Editing a minibinder against a tRNA methyltransferase

The target was tRNA (adenine(22)-N(1))-methyltransferase from Eubacteriales.

Target sequence: MGLELKGRLKLISDKVPQCGTVADIGTDHAYIPVYLVQQERCRRAVASDVRPGPVRVADRNISKYRLSHRIETRLGSGLETLEESEADAIIIAGMGGTLLAGLLEAGAEKIGGRAVLVLQPMNDLDIVRKWLYDHKFDIYDEELAAEGNKIYCVMAAGYTGQNKNYEDFQLHVGECLIKKRDPLLVPYCEMKIRQLERVLAQLARMEDNERLRDFHERLKGEYTRLVGLLKP

Starting binder sequence: MKEMLKMAKKAKTKEEFEFAIKYLAQKIGFNQYDIEQIEKEIKEKKKDPGSKKEIKELEKEKKQLKEEVKFYKELLSQLMKEYKRRFG

Co-folded model of the target and the binder:
Amino acid sequence: MGLELKGRLKLISDKVPQCGTVADIGTDHAYIPVYLVQQERCRRAVASDVRPGPVRVADRNISKYRLSHRIETRLGSGLETLEESEADAIIIAGMGGTLLAGLLEAGAEKIGGRAVLVLQPMNDLDIVRKWLYDHKFDIYDEELAAEGNKIYCVMAAGYTGQNKNYEDFQLHVGECLIKKRDPLLVPYCEMKIRQLERVLAQLARMEDNERLRDFHERLKGEYTRLVGLLKP
Amino acid sequence: MKEMLKMAKKAKTKEEFEFAIKYLAQKIGFNQYDIEQIEKEIKEKKKDPGSKKEIKELEKEKKQLKEEVKFYKELLSQLMKEYKRRFG
């Protein structure tokens, strides 16, 4: 019986291209690797986590689906578990964006020039986009997804060999989301506007921060303008 | 919290201080928004007697976010004072 994926995990898996080897960093029960191998979307997969418990859970799940000959587990931090250019697609999902960018930075040498990054940061999306653009990657697809009252983003990025030029606002809202008019983009922007209102309220109670207030007012204005362009 | 503390401790240049201060202010605002959404969700779930476990998990998350806000506010205050002292 084949594994089925729903919601966030399905969305992540959908961004993974047909390839030879997929690495699932910080794996969740090896669900995505199992699914991709069963669908013949990849020939091999690596599932890793820094913690032994998740690795043991992943091993049990892989064995349950009789895929131990195609899916290997590894214990280790981030991309340290990979050999240089070993993975054709690298999944890093379900962690904070600052941590995620740190894993990319620490293991940048492991990422092959043809590798696709499939990323789902839980927050700090601007830090992740900045890292990608400053390290010769571009984001070629993005999609928003809802889970309860939270909105998540899945990014697919590829190596271009050139740093990307960007305006600051492009770090906060991806070009892909705007071009495709993602159905959750307006709710996402409205959430960010409300968050920025609280940032501005905090700064209003402090002295000598005019530059910081101006920055956040301008950023809030960018979101507001975008919402105006997206609504009929 | 550990990544924000690490960044704050390493800040030396005007630009590094400004970056750390900016992100701390953002984290405070983001957490305050999340706390408000959790409070609304708890209020709704209290209408359903079967939600006791979910409410307990939401209260735990809210408490964690409040602790983070307190920590970030203290760190932000320290960085703002040091920034003013160094770069006026």
């Amino acid at each position: 019986m084949g594994l089925e994926l729903k919601g966030r995990l399905k969305l992540i898996s959908d961004k993974v291209p047909q390839c030879g080897t997929v690495a699932d960093i910080g794996t969740d029960h090896a669900y995505i690797p199992v699914y991709l191998v069963q669908q013949e979307r990849c020939r091999r997969a690596v599932a890793s986590d820094v913690r032994p418990g998740p690795v043991r859970v992943a091993d049990r799940n892989i064995s349950k689906y009789r895929l131990s000959h195609r899916i290997e587990t590894r214990l280790g931090s981030g991309l340290e578990t990979l050999e240089e250019s070993e993975a054709d697609a690298i999944i890093i999902a379900g962690m904070g964006g600052t941590l995620l960018a740190g894993l990319l930075e620490a293991g940048a040498e492991k990422i092959g020039g043809r590798a696709v990054l499939v990323l789902q940061p839980m927050n700090d999306l601007d830090i992740v986009r900045k890292w990608l653009y400053d390290h010769k990657f571009d984001i070629y697809d993005e999609e928003l997804a809802a889970e309860g009252n939270k909105i998540y983003c899945v990014m697919a990025a590829g190596y271009t060999g050139q740093n990307k030029n960007y305006e600051d606002f492009q770090l906060h809202v991806g070009e892909c989301l705007i071009k495709k008019r993602d159905p959750l983009l307006v709710p996402y922007c409205e959430m960010k506007i409300r968050q920025l209102e609280r940032v501005l309220a905090q700064l209003a109670r402090m002295e000598d921060n005019e530059r910081l207030r101006d920055f956040h007012e301008r950023l809030k204005g960018e979101y507001t303008r975008l919402v105006g362009l997206l609504k009929p | 919290m550990k990544e924000m503390l690490k960044m704050a401790k390493k800040a030396k240049t005007k630009e590094e201080f400004e970056f750390a201060i900016k992100y701390l202010a953002q984290k405070i605002g983001f957490n305050q928004y999340d706390i408000e959404q959790i409070e609304k969700e708890i209020k709704e779930k209290k209408k359903d007697p079967g939600s006791k476990k979910e409410i307990k998990e939401l209260e735990k998350e809210k408490k964690q976010l409040k602790e983070e806000v307190k920590f970030y506010k203290e760190l932000l205050s320290q960085l703002m004072k040091e920034y003013k002292r160094r770069f006026g």

Every verdict on binding here came from scoring the interface of a predicted structure, so neither structures nor outcomes were measured.

The first mutant, K22W in the binder's second helix, came out far behind the starting design in the prediction. Lysine had lain against the target's helical residues L212, F215 and H216. Tryptophan kept F215 and H216 but lost L212, and it formed a hydrogen bond to H216 while binder Q26 lost its own. A rigid ring probably fitted this surface less well than a long, flexible chain. The start remained the reference, the design to which each edit was applied and compared.

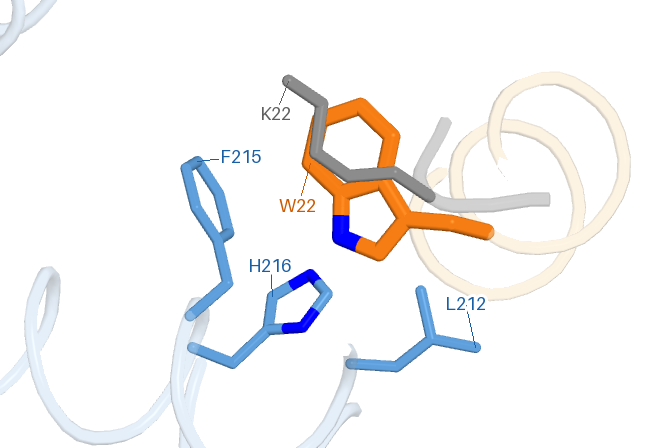
Binder edit K22W beside target L212, F215 and H216, with the old side chain gray, the new one orange and target residues blue. These views use one predicted model apiece and draw its polar contacts as dashes; the discussion ignores those that don't recur across predictions.

A25P and E36F, made together in the second helix, were predicted to diminish binding sharply. Proline still touched target L203, but it lacks the backbone hydrogen that holds a helical turn together. Phenylalanine stayed against target R198 without glutamate's salt bridge, and binder Y33 lost its contact with that arginine. Helix strain, the missing charge pair or both could have been responsible.

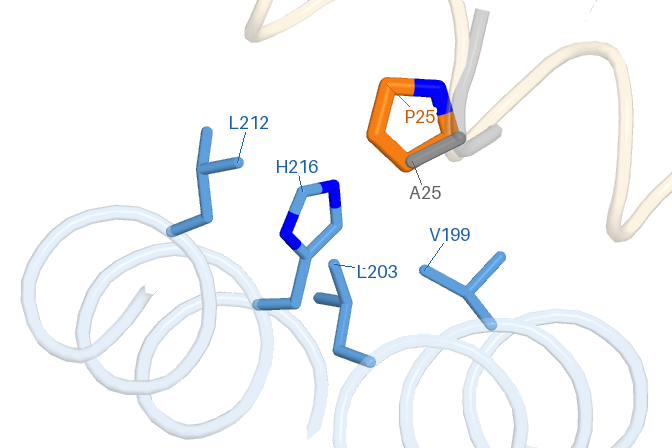
A25P with target V199, L203, L212 and H216.

Q32K, in the same helix, left predicted binding about the same. Glutamine had only brushed target R198, whereas lysine formed a hydrogen bond to target Q202. Such a bond may add little when both partners could bond to water instead. The edit was not kept.

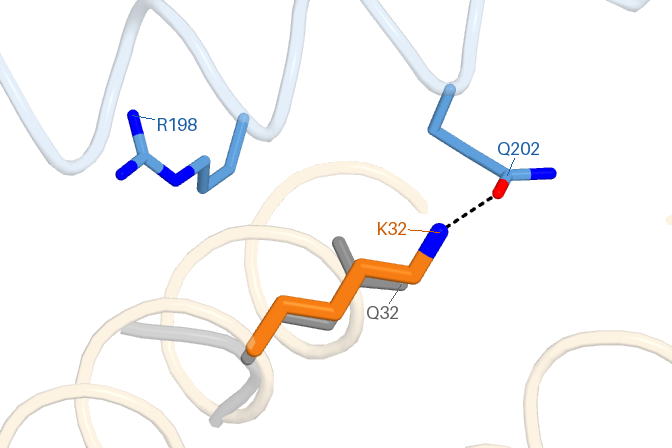
Q32K near target R198 and Q202.

With G29K, also in the second helix, the binder was less likely to bind, by the model. Glycine had made glancing contact with target Q195, R198 and V199. The mutant adopted a different pose, in which lysine merely grazed target Q202 and M206, suggesting that the original arrangement had no room for a long side chain here.

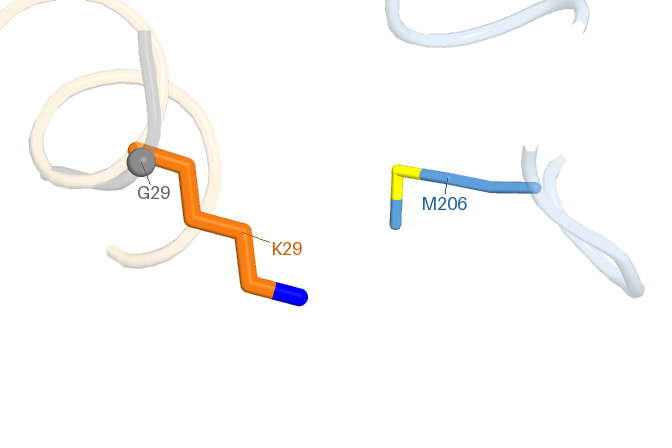
G29K and target M206, with the old binder laid onto the new pose.

Y33M, a helical turn further along, fell far behind in the prediction. Tyrosine had rested across M191, R194, Q195 and R198 on a target helix, where a broad ring can cover the carbon-rich stems of long side chains. The mutant could not be placed with confidence, so its contacts could not be read, but losing that broad surface was a plausible cause.

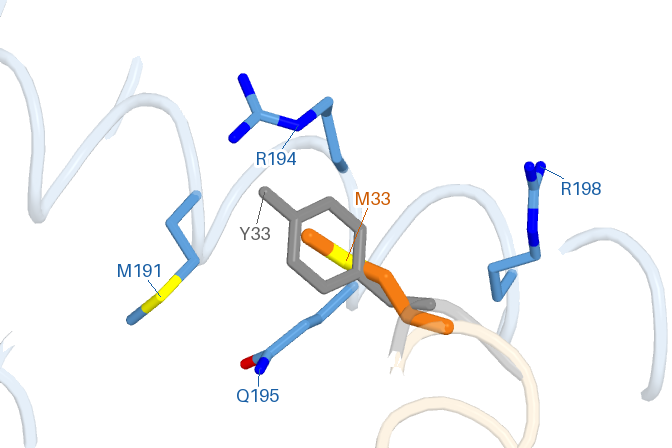
Y33M with target M191, R194, Q195 and R198.

Pairing K22H in the second helix with E61P in the third was predicted to diminish binding. Like tryptophan, histidine retained target F215 and H216 but lost L212, and the hydrogen bond from binder Q26 to H216 again vanished. Proline gave up E61's salt bridge to K150 in a target loop and may have distorted its own helix. Meanwhile, target R198 gained contact with binder Q32 and lost it with binder Y33. Neither edit could be blamed alone.

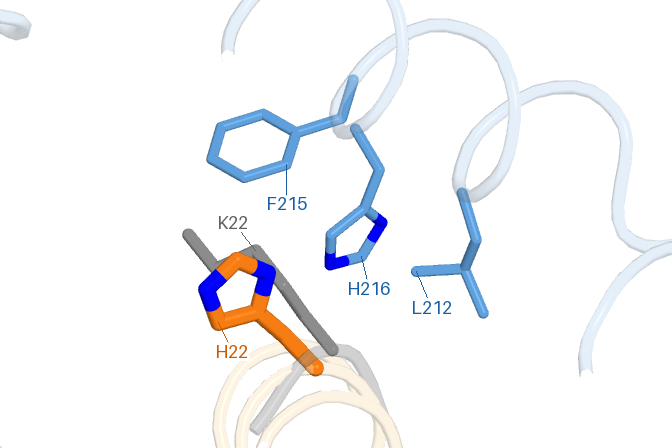
K22H beside target L212, F215 and H216.

By the model, Y33L made the binder much less likely to bind. As with methionine, no reliable pose emerged to compare with tyrosine's contacts along the target helix from M191 to R198. Both replacements are hydrophobic and suit helices, so those properties alone appeared insufficient. The ring, its hydroxyl or both probably mattered.

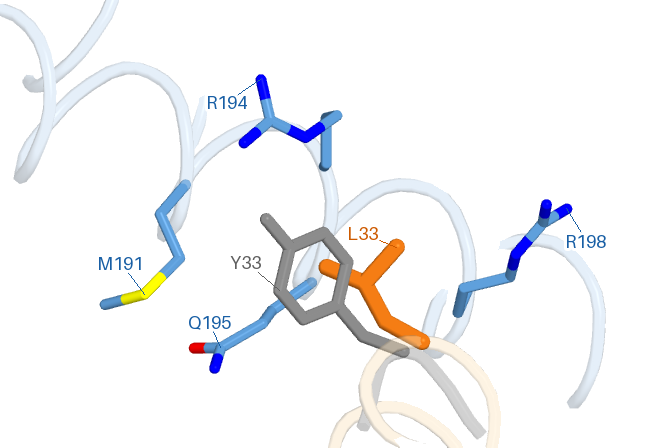
Y33L with target M191, R194, Q195 and R198.

L76I, in the third helix, came out behind in the prediction. Leucine had nestled against M206 in a target loop, which isoleucine scarcely reached. Isoleucine branches closer to the backbone and may therefore have held its bulk too far from the methionine. A new contact between binder M4 and target T98 did not make up the difference.

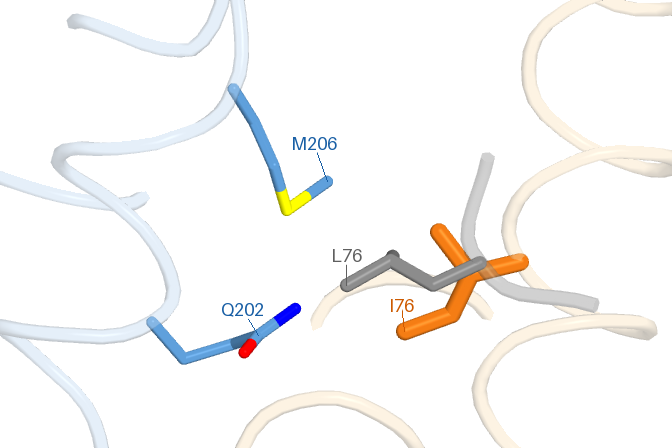
L76I near target Q202 and M206.

The second-helix pair F30Y and Y33S was predicted to diminish binding greatly. Position 30 met target Q195 with either ring. Serine at 33 also touched Q195 but lost target M191, R194 and R198, and binder I21 loosened from target L212. The result agreed with the other replacements of Y33, although a cost from F30Y could not be excluded.

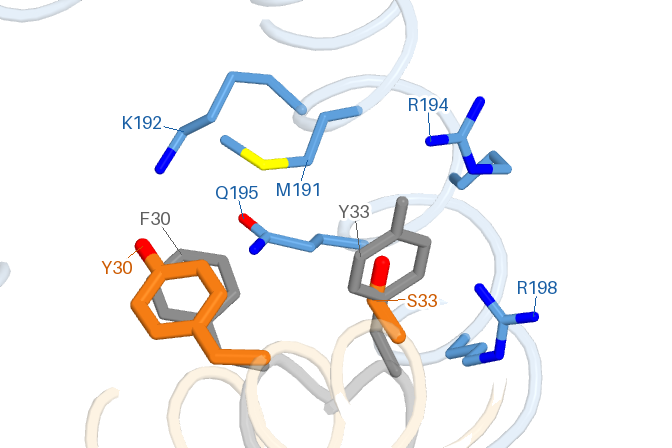
Y33S and F30Y with target M191, K192, R194, Q195 and R198.

K22R, in the second helix, was predicted to boost binding and became the reference. Unlike tryptophan and histidine, arginine preserved lysine's contacts with target L212, F215 and H216. Its flexible stem and flat, charged tip may have covered that patch more fully, though the unchanged partners did not establish this. Binder E3 gained contact with target L99, but that had also happened with K22W and was unlikely to explain the gain alone.

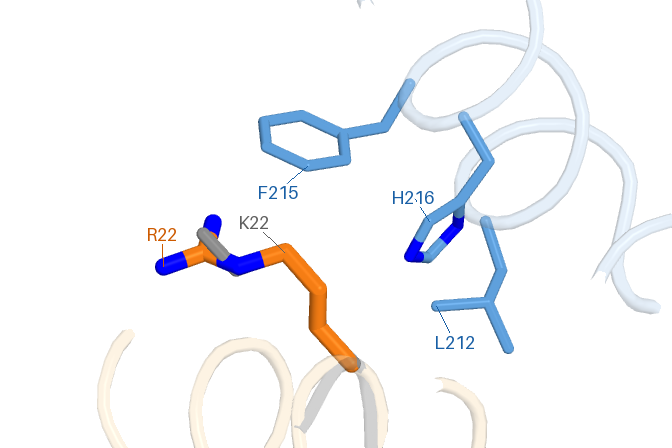
K22R beside target L212, F215 and H216.

E36Y, in the same helix, came out behind this new reference in the prediction. Glutamate's salt bridge to target R198 gave way to a ring lying against the arginine. As with the earlier phenylalanine, aromatic contact seemed a poor substitute for an opposite charge, and E36 was retained.

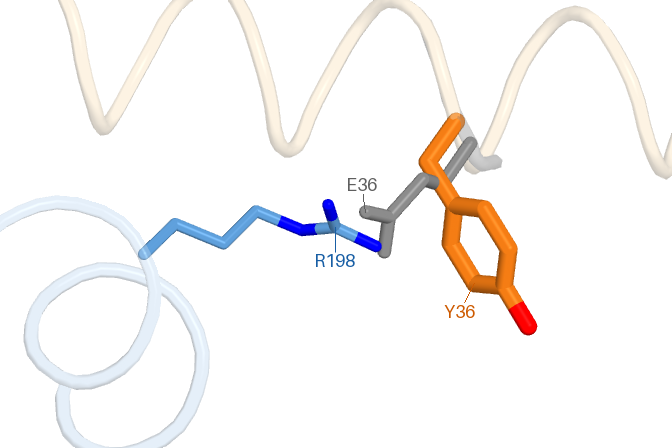
E36Y and target R198.

Adding A25V to the second helix made the binder more likely to bind, by the model. Alanine had only skimmed target V199, L203 and L212, whereas valine sat firmly against L203. A little more hydrophobic bulk probably filled spare room on this nonpolar patch. The gain came even though binder L76 lost contact with target M206 and binder K84 lost a salt bridge to target D208. The reference now carried K22R and A25V.

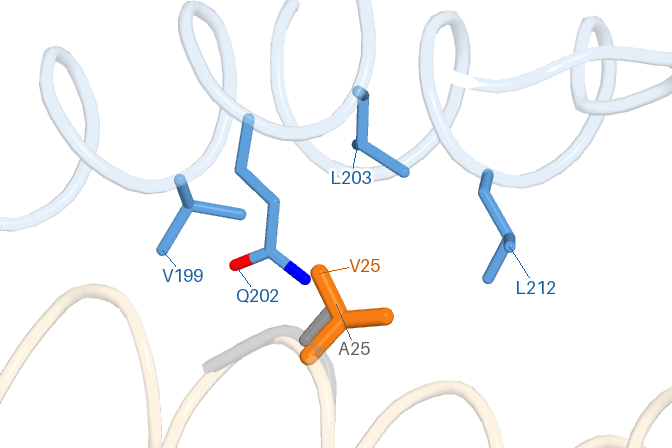
A25V with target V199, Q202, L203 and L212.

A mutant combining E3I in the first helix with E36Q in the second fell behind in the prediction. Isoleucine touched target T98 and L99, just as glutamate had. Glutamine, similar to glutamate in shape but uncharged, lost the salt bridge and most of the contact with target R198. Binder Y23 also switched a hydrogen bond from target D126 to T98. The lost charge was a likely cause, given E36Y, but the edits were not separated.

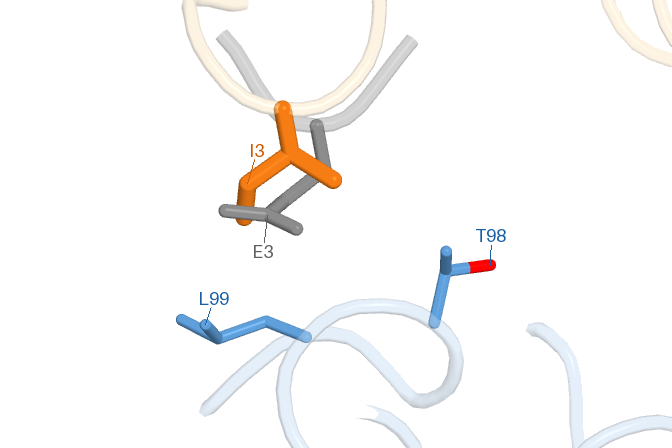
E3I beside target T98 and L99.

G29K, tried again on the updated reference, left the binder far less likely to bind, by the model. Glycine had lain lightly against target Q195, R198, V199 and Q202. The pose changed once more, and lysine ended up against target I127, forming a salt bridge to target D126. That new charge pair apparently could not repay the disruption of the original fit.

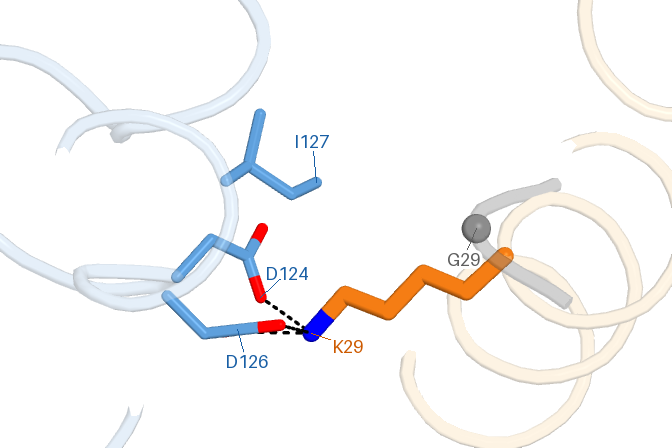
G29K with target D124, D126 and I127, the old binder laid onto the new pose.

Together, M4A in the first helix and I21M in the second came out ahead in the prediction, and both were kept. Position 4 had no consistent target contact before or after. At 21, isoleucine had only just touched target L212 in the reference, while the longer, unbranched methionine settled against it. Binder V25 gained contact with target V199 and Q202, and binder Y23 traded its hydrogen bond to target D126 for one to T98. Closer packing along the second helix was a plausible explanation, but neither edit was tested alone.

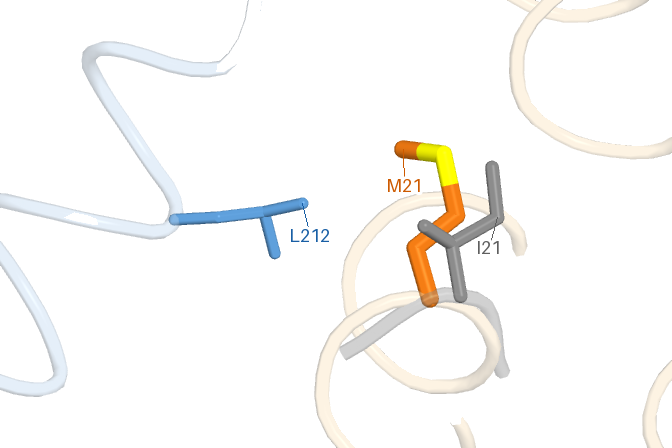
I21M and target L212.

The best design carried M4A, I21M, K22R and A25V. It came out far ahead of the start in the prediction, with a confidently modelled interface.

Final binder sequence: MKEALKMAKKAKTKEEFEFAMRYLVQKIGFNQYDIEQIEKEIKEKKKDPGSKKEIKELEKEKKQLKEEVKFYKELLSQLMKEYKRRFG

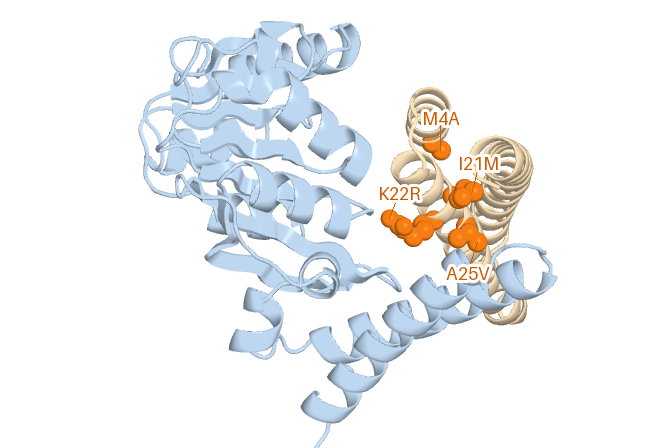
The whole final complex, with the target pale blue, the binder pale orange and side chains that differ from the start as orange spheres.

Against this target, the predictions favored a binder whose second helix fitted closely along the helical stretches from M191 to L203 and from R211 to H216. On the binder, they preferred tyrosine at 33, a negative charge at 36 facing target R198, arginine at 22 across target L212, F215 and H216, and valine at 25 against target L203. Methionine at 21 was supported only together with alanine at 4. In the final model, binder L76 and M80 also met target M206, while binder Y23 and K27 engaged target D124 and binder Q26 bonded to target H216. Of these, only L76 was varied, and leucine was preferred to isoleucine.

The predictions argued against aromatic rings at 22, nonaromatic replacements at 33, neutral residues at 36 and lysine in place of G29. Helical prolines appeared only in losing pairs, so their own cost remained uncertain. Overall, the model favored modest refinements of side chains already facing the target, with the pose and the charge pair at R198 preserved.